The starting design is an antibody Fv modelled against a Roadblock/LAMTOR2 domain-containing protein from a Planctomycetota bacterium.

Target sequence: MIDILQALNQAPGIKGSMIVTEDGLVVQEDLGPTLDKETVSALSANIIMTTKRMISKLGWKTFKRYILSAAYGRIVLHDLNGPFLVVVTDMNIKVDQILIEIASAAKKFQKKKQISG

Starting design: VH: EVKLVESGGDLVKPGGSLKLSCAASGFTFGGYLMSWVRQTPDKRLEWVATINHLFNLTYYPDSVKGRFTISRDNAKNTLYLQMSSLKSEDTAMYYCARDQSDDEGGMDYWGQGTTVTVSS VL: DIELTQSPSSLTVTAGEKVTMSCKSSQSLLFKSWKKNYLTWYQQKPGQPPKLLIYWASTRHSGVPDRFTGSGSGRDFTLTISSVQAEDLAVYYCQNLLKYPFTFGAGTKLELK

Here is the predicted structure of the unmutated complex.
């Protein structure tokens, strides 16, 4: 698990990554030095819960990815069918590159689950 | 030229409150982490607070958590530290610092400091 | 919390001498993903704020003279001044920048005879 996060963090512009449950339990983290696991996991849980409530009221199915962009950075939450892959980036990496990196990491995560299961 | 100027230090009684300001110039303020670091009379340095630039996430040590609030106003290029429930151990010189810990690995510019004294 | 232990607490030396001071961390400061040690050294001259000297354990900040060398990895770090000059009279601090809280060492005071 940590090897998948470490590989993901090699992409320039990625500031850290973690795997978290939707209620904020940290499964694994590889956050950069300016990020804190309790702070990022609590933020992630709040985003997941709030967004799922809003989407459910619209009658929509759950989304696979959540991308929140601010002036100087992005947070991406990717559903791993239970836990979420959370990636924090600056604005130097483009969204399409972020999606490529996340897809690669998610595929590796699914492959490890099959081997373990 | 990067310049950081702290103000608002004063003599206060225990339990009191004080708000420090740091005026920044010479760089794109909103693009940087900003930190407060204090130096106590015995010359020890203590990190007090950081506000990150990505999502304005804030971080504190246990010694000040719940009593101090770091904030920033990017339109005014100003960093703030709201201090409440002040204790004698909060007596220190308070420095504002530009923090590049995720890029160049350090607090590369510091202000001159402002003195807070908490005394009966 | 990561504790940093600096030694010695003070040094008195003659100008031109080589000086070595230690910063030991209670936990590794290596961020494996980027292969960098997040240990930073500051110099504080009397009456001045601290000044960034070395970051990533061994990289000199812009404008820092070649006589200052940072070394070490993991938990054990060293600052060396190859030939001490009068303007190097200061207290030297190390800081953990890997994990919050961003703790400092107690400092090593350098004095000249």
């Amino acid at each position: 698990m940590i090897d998948i996060l470490q590989a993901l963090n090699q992409a320039p512009g990625i500031k850290g990554s973690m795997i978290v449950t939707e209620d904020g339990l940290v499964v694994q983290e590889d956050l950069g030095p300016t990020l804190d696991k309790e702070t990022v996991s609590a933020l992630s849980a709040n985003i997941i819960m709030t967004t799922k409530r809003m989407i459910s009221k619209l009658g929509w199915k759950t989304f696979k990815r959540y991308i929140l962009s601010a002036a100087y950075g992005r947070i991406v939450l990717h559903d791993l069918n239970g836990p979420f892959l959370v990636v924090v980036t600056d604005m130097n990496i483009k969204v399409d590159q972020i999606l490529i990196e996340i897809a690669s990491a998610a595929k590796k995560f699914q492959k490890k689950k099959q081997i373990s299961g | 030229e990067v310049k950081l100027v702290e103000s608002g230090g004063d003599l206060v009684k225990p339990g009191g409150s004080l708000k420090l300001s740091c005026a920044a110039s010479g760089f794109t303020f909103g693009g940087y982490l900003m930190s407060w670091v204090r130096q106590t009379p015995d010359k020890r340095l203590e990190w007090v607070a950081t506000i990150n630039h990505l999502f304005n996430l804030t971080y504190y040590p246990d010694s000040v958590k719940g009593r101090f609030t770091i904030s920033r106003d990017n339109a005014k290029n100003t960093l703030y530290l709201q201090m409440s429930s002040l204790k004698s151990e909060d007596t220190a010189m308070y420095y504002c610092a530009r923090d590049q810990s995720d890029d160049e690995g350090g607090m590369d510019y510091w202000g001159q400091g402002t003195t807070v004294t908490v005394s009966s | 919390d990561i504790e940093l232990t600096q030694s010695p607490s003070s040094l008195t030396v003659t100008a031109g001498e080589k000086v070595t001071m230690s910063c030991k961390s209670s936990q590794s400061l290596l961020f494996k993903s980027w292969k960098k040690n997040y240990l930073t050294w500051y110099q504080q001259k009397p009456g001045q704020p601290p000044k960034l000297l070395i970051y990533w354990a061994s990289t000199r900040h812009s404008g820092v003279p070649d006589r200052f060398t940072g070394s070490g990895s993991g938990r054990d770090f060293t600052l060396t001044i190859s030939s001490v000059q009068a303007e190097d009279l200061a207290v030297y601090y190390c800081q953990n920048l890997l994990k919050y809280p961003f703790t400092f060492g107690a400092g090593t005071k350098l004095e000249l005879k």

Numbering runs sequentially along each chain, and antibody residues are labelled heavy or light. All structures and binding effects here come from computation, not experiment.

The light chain's CDR-L1 lies over target residues Asp30 to Pro33 and reaches Asn9 and Gln10 on a helix. Target Thr34, on the same loop as Pro33, meets both chains. The heavy chain's CDR-H2 covers target Ala70 and Tyr72 to Ile75, a loop and its flanking strands, and extends to Asp36 and Thr39. This design is the initial running best.

The first variant is heavy Phe55→Glu/light Ser33→Tyr. The phenylalanine rests on target Ala70, Gly73, Arg74 and Ile75, while the serine hydrogen-bonds to target Asp30 and, through the backbone, to Gln10. Predicted affinity falls. The antibody shifts pose, and neither new residue keeps a steady contact. A carboxylate probably suits that largely nonpolar patch poorly, and tyrosine may be too bulky for the serine's place.

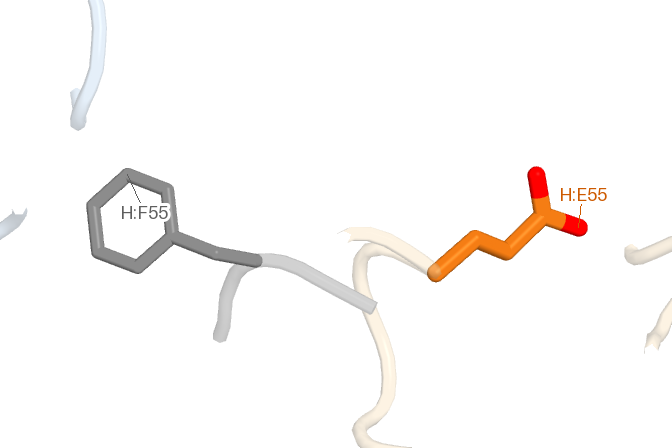
Heavy Phe55→Glu, with the old binder overlaid on the new pose and no target residue near enough to draw; close-ups show old side chains gray, new ones orange and target residues blue. Only one of the repeated predictions is pictured each time, with dashes for its possible hydrogen bonds; a bond that most other predictions lack is treated as absent in the text.

Heavy Phe55→Leu/light Tyr38→Lys changes the same phenylalanine along with a tyrosine that lies against target Pro33. This variant is predicted to bind far worse, and it has no reliable pose from which to read contacts. Leucine is hydrophobic but lacks a broad flat face, and lysine gives up the favorable stacking of an aromatic ring on proline. Either could be responsible.

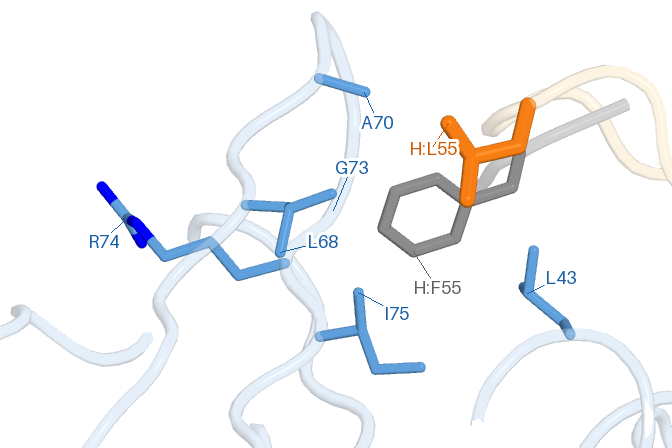
Heavy Phe55→Leu, overlaid on the earlier pose, near target Leu43, Leu68, Ala70 and Ile75.

In heavy Gly30→Leu/heavy Leu54→Phe, the original glycine grazes target Tyr72, and the original leucine sits against target Tyr72 and Asp90. Predicted affinity decreases sharply, leaving the placement uncertain. Both mutations add bulk beside the same target tyrosine, so crowding is plausible.

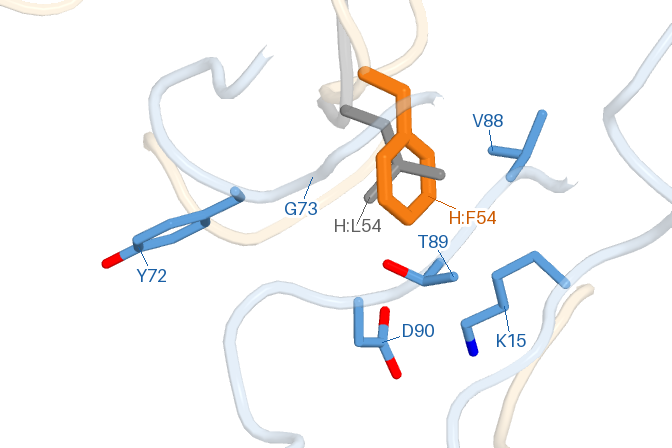
Heavy Leu54→Phe near target Lys15, Tyr72 and Asp90.

Heavy Leu33→Gly/light Ser33→Gly removes a side chain that touches target Thr34 and another that bonds to target Asp30. The result is a large fall in predicted affinity, with no dependable pose. Glycine offers neither packing surface nor a hydroxyl, and it may loosen both loops.

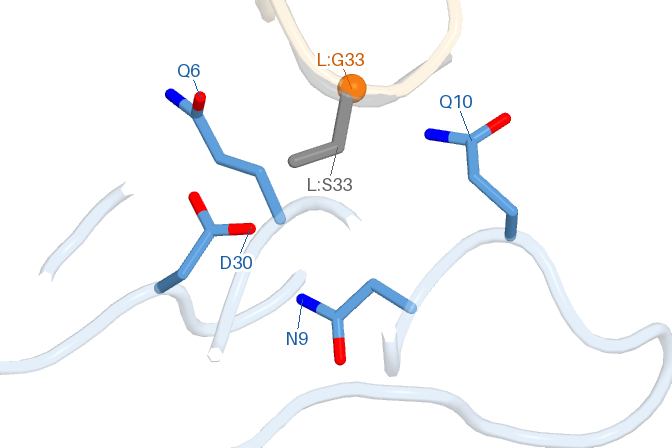
Light Ser33→Gly, overlaid on the earlier pose, near target Asn9, Gln10 and Asp30.

Next comes light Phe31→Leu/light Leu97→Lys. The phenylalanine covers target Asp30, Leu31 and Gly32, while the leucine only brushes target Pro33. The pair is predicted to bind much worse, and the model cannot place it with confidence. Glycine leaves the target backbone exposed, and a flat ring probably lies on it better than a branched chain does. The added charge may also contribute.

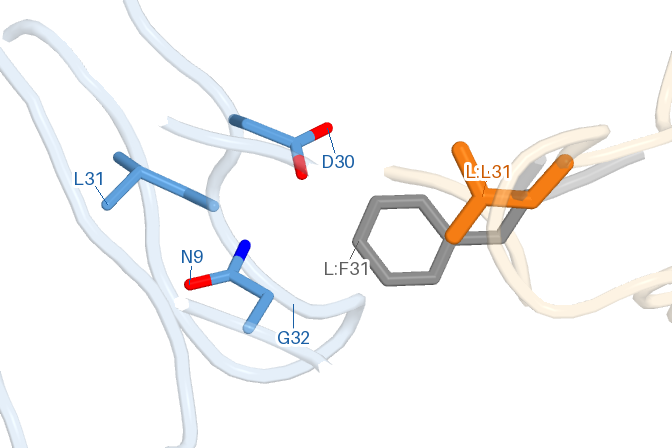
Light Phe31→Leu, overlaid on the earlier pose, near target Asp30, Leu31 and Gly32.

Heavy Leu33→Phe/light Tyr100→Arg alters two residues that press on target Thr34, the tyrosine also hydrogen-bonding to its backbone. Predicted affinity falls steeply and the pose becomes unreliable. Phenylalanine may overfill the leucine's space, while flexible arginine is unlikely to reproduce a ring that both packs and holds a hydroxyl in position.

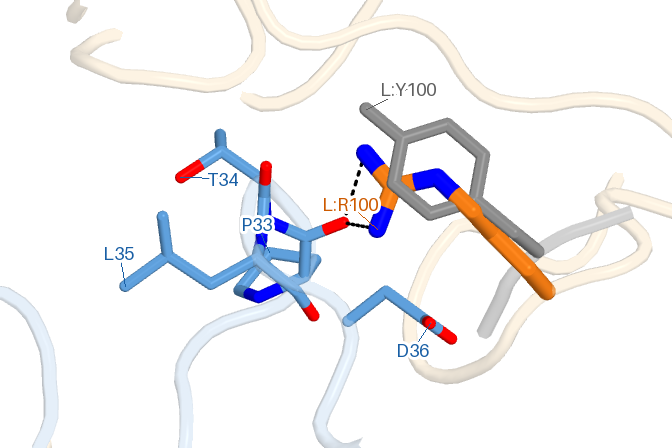
Light Tyr100→Arg beside target Pro33 to Asp36.

Heavy Tyr59→Asn/light Phe31→Asp replaces the ring against target Asp36 and Thr39 and the ring over target Asp30 to Gly32. Predicted affinity decreases greatly, and no clear pose emerges. The aspartate would bring negative charge close to target Asp30, and asparagine may be too short to reach the tyrosine's partners.

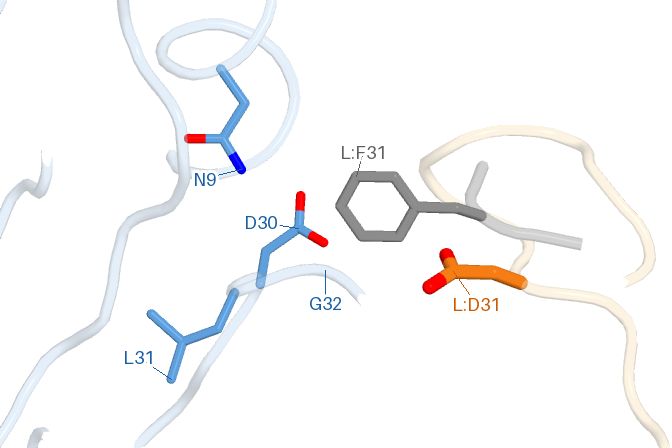
Light Phe31→Asp near target Asn9, Asp30, Leu31 and Gly32.

Light Ser33→Gln/light Trp34→Leu changes neighbors in CDR-L1. The serine bonds to target Gln10 and Asp30, and the tryptophan bonds to the backbone of target Asn9 while lying on Lys15, Gly32 and Pro33. The variant is predicted to bind far worse, without a settled pose. Leucine has neither the indole's breadth nor its NH donor, and glutamine may overshoot the serine's partners.

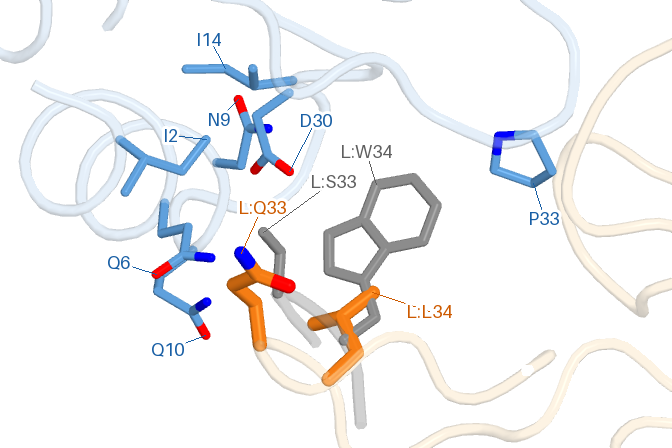
Light Ser33→Gln/light Trp34→Leu, overlaid on the earlier pose, near target Asn9, Gln10, Asp30 and Pro33.

Heavy Phe55→Tyr/light Leu98→Ser adds a hydroxyl to the ring on target Ala70 and Ile75 and shortens a residue that skims target Pro33. Predicted affinity falls a long way, with no trustworthy placement. The hydroxyl may lack room or a partner on that patch, though the serine could instead be unsettling CDR-L3.

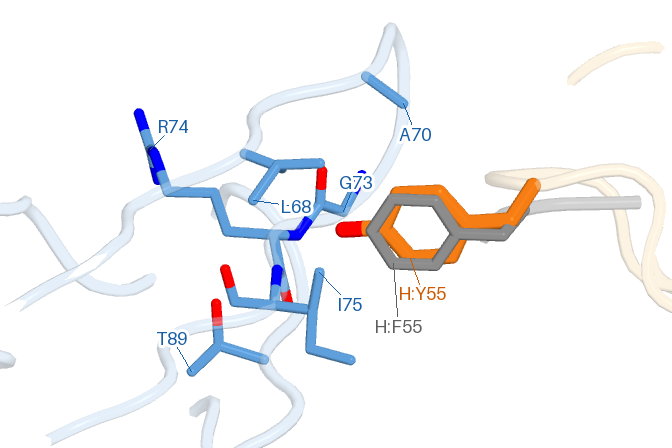
Heavy Phe55→Tyr, overlaid on the earlier pose, near target Leu68, Ala70 and Ile75.

Light Trp34→Gln/light Tyr38→Val exchanges two aromatics that both contact target Pro33. There is a large decrease in predicted affinity, and the pose is in doubt. Glutamine can still donate a hydrogen bond, but neither replacement supplies a ring face, which the proline probably favors.

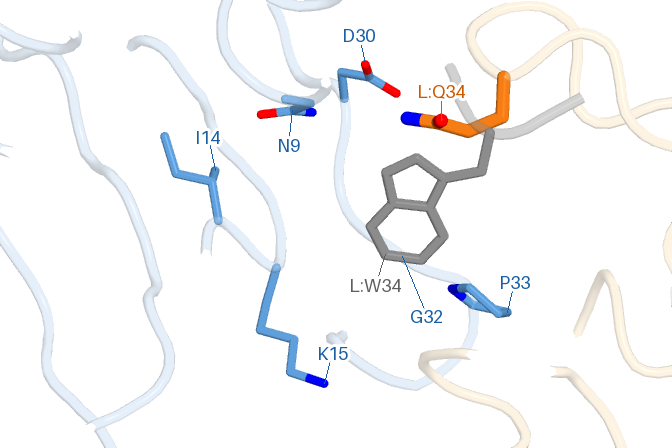
Light Trp34→Gln near target Asn9, Lys15, Gly32 and Pro33.

Heavy Asp102→Pro/light Tyr100→Arg again involves two residues touching target Thr34. This combination is predicted to bind much worse and cannot be positioned reliably. Proline may distort CDR-H3. Because the arginine has now accompanied two different mutations with the same result, suspicion falls on losing the tyrosine, although that change is never tested alone.

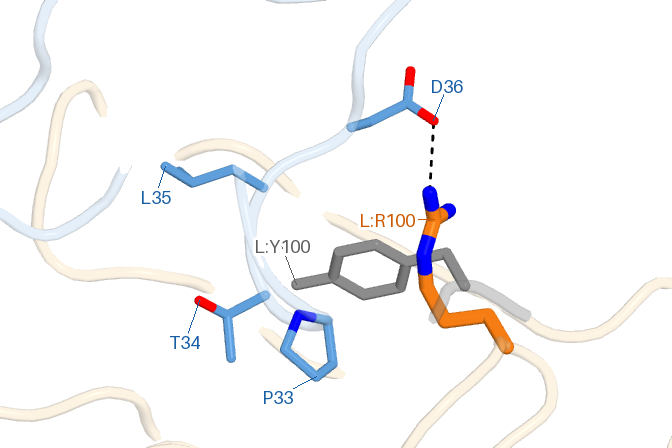
Light Tyr100→Arg near target Pro33, Thr34, Leu35 and Asp36.

Heavy Ser101→Gly/light Phe102→Trp changes a serine that lightly touches target Pro33 and Thr34 and a phenylalanine that just reaches target Pro33. Predicted affinity rises, and this variant becomes the running best. The tryptophan now packs against target Thr34, which the glycine only grazes. The larger ring may fill spare space, and glycine may give it room or let CDR-H3 relax, but their contributions cannot be separated.

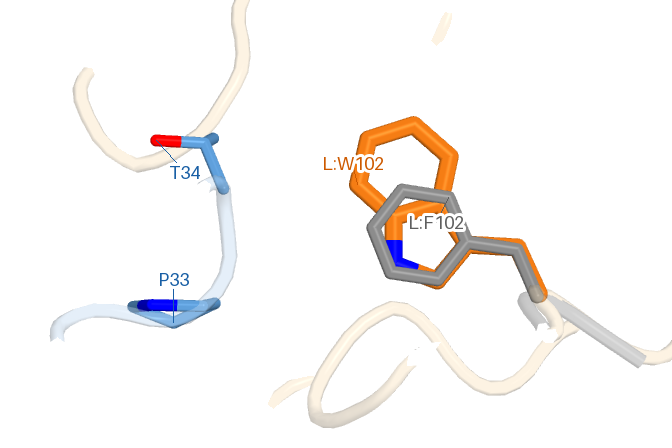
Light Phe102→Trp beside target Pro33 and Thr34.

On this new background comes heavy Gly30→Asp/light Ser33→Arg, at the glycine near target Tyr72 and the serine bonded to target Gln10 and Asp30. Predicted affinity decreases steeply, and no convincing pose remains. Arginine could in principle pair with target Asp30, but it may be too long for a place that serine fits. The heavy-chain loop may also need its glycine.

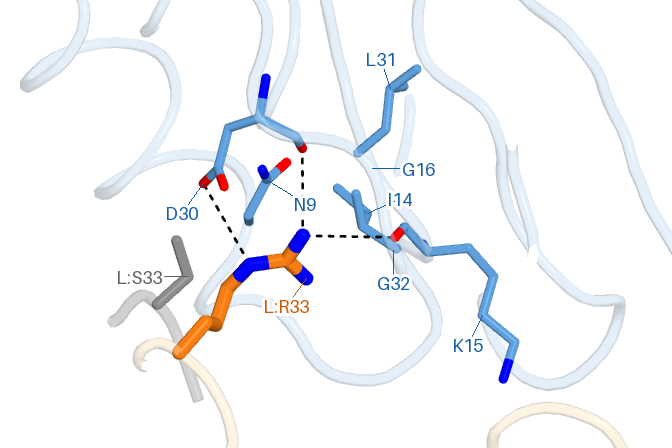
Light Ser33→Arg near target Asn9, Lys15 and Asp30.

Heavy His53→Arg/heavy Tyr59→Gln replaces a histidine resting on target Tyr72 and the tyrosine against target Asp36 and Thr39. The variant is predicted to bind better and takes over as the running best. Glutamine keeps the Asp36 contact and adds a hydrogen bond to Thr39. Arginine still lies on Tyr72, though near the like charge of target Lys15. Heavy Asn52 gains a bond to the backbone of target Thr34, while heavy Leu54 leaves target Asp90. The new hydrogen bonds plausibly outweigh these costs, with glutamine offering reach that asparagine lacks.

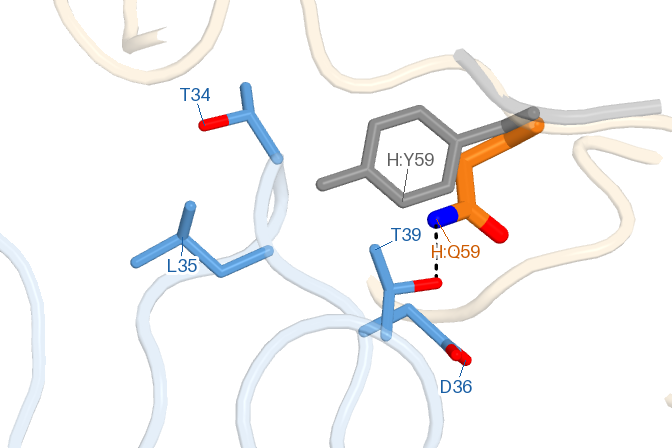
Heavy Tyr59→Gln beside target Thr34, Leu35, Asp36 and Thr39.

Heavy Leu33→Ile/light Ser33→Asp alters the leucine on target Thr34 and the serine, which in the running best bonds only to target Asp30. Predicted affinity falls sharply, and the placement is again uncertain. Aspartate would turn a hydrogen bond into a meeting of like charges, and isoleucine's branching near the backbone may change the packing.

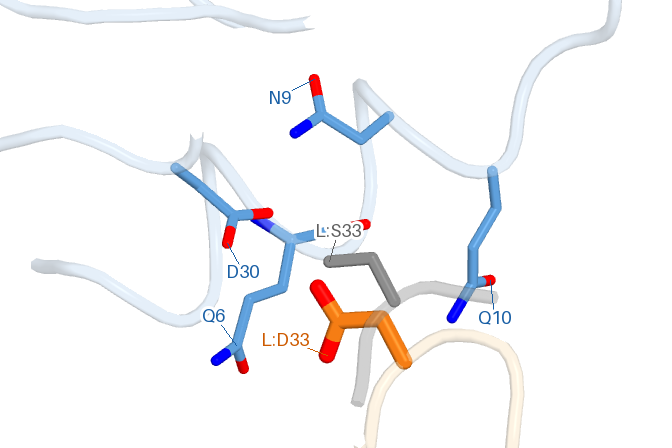
Light Ser33→Asp, overlaid on the earlier pose, near target Asn9, Gln10 and Asp30.

Light Phe31→Tyr/light Lys35→Asn changes the ring now covering target Asp30 to Pro33 and a lysine with no lasting target contact. Predicted affinity increases, making this the running best. Tyrosine preserves the packing and adds hydrogen bonds to target Asn9 and Asp30, while asparagine stays off the target. Heavy Asn52 gains another bond to target Thr34, and heavy Phe55 reaches target Leu43. However, heavy Leu57 loses target Thr39, and heavy Asp102 approaches the like charge of target Asp90. Keeping the ring while adding a well-placed hydroxyl is the likeliest explanation, although the asparagine could help indirectly.

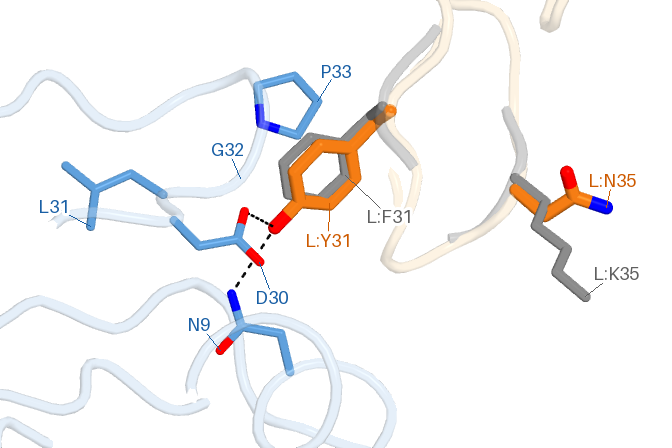
Light Phe31→Tyr/light Lys35→Asn near target Asn9 and Asp30 to Pro33.

That variant is the best overall and is predicted to bind far better than the start. It carries heavy His53→Arg/Tyr59→Gln/Ser101→Gly and light Phe31→Tyr/Lys35→Asn/Phe102→Trp.

Final design: VH: EVKLVESGGDLVKPGGSLKLSCAASGFTFGGYLMSWVRQTPDKRLEWVATINRLFNLTQYPDSVKGRFTISRDNAKNTLYLQMSSLKSEDTAMYYCARDQGDDEGGMDYWGQGTTVTVSS VL: DIELTQSPSSLTVTAGEKVTMSCKSSQSLLYKSWNKNYLTWYQQKPGQPPKLLIYWASTRHSGVPDRFTGSGSGRDFTLTISSVQAEDLAVYYCQNLLKYPWTFGAGTKLELK

Its interface is modelled with confidence and includes salt bridges from heavy Arg53 to target Asp90 and from heavy Asp103 and Glu104 to target Lys15. Like charges remain close as well: heavy Arg53 is near target Lys15, and heavy Asp102 is near target Asp90.

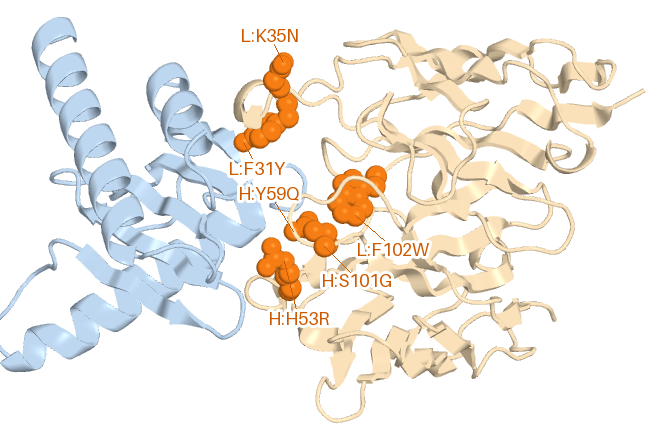
The final complex, with the target pale blue, the binder pale orange and side chains that differ from the start as orange spheres.

For this target, the predictions favor aromatic rings along the stretch from Asp30 to Thr34: light Tyr31, Trp34 and Tyr38 around target Pro33, and light Tyr100 and Trp102 against target Thr34, together with heavy Leu33. They favor phenylalanine at heavy 55, on the patch around target Leu43, Leu68, Ala70 and Ile75. Polar groups appear useful where they reach a partner, as light Tyr31 and Ser33 do with target Asp30, heavy Asn52 with target Thr34, and heavy Gln59 with target Thr39.

The predictions disfavor removing the rings along that stretch, putting acids beside target Asp30, adding bulk near target Tyr72 at heavy 30 and 54, and making any of the tested replacements of light Ser33, heavy Leu33 or heavy Phe55. Since every variant changes two residues, each preference is an inference. Together they favor keeping the central packing intact and extending it with extra ring surface or a hydrogen bond.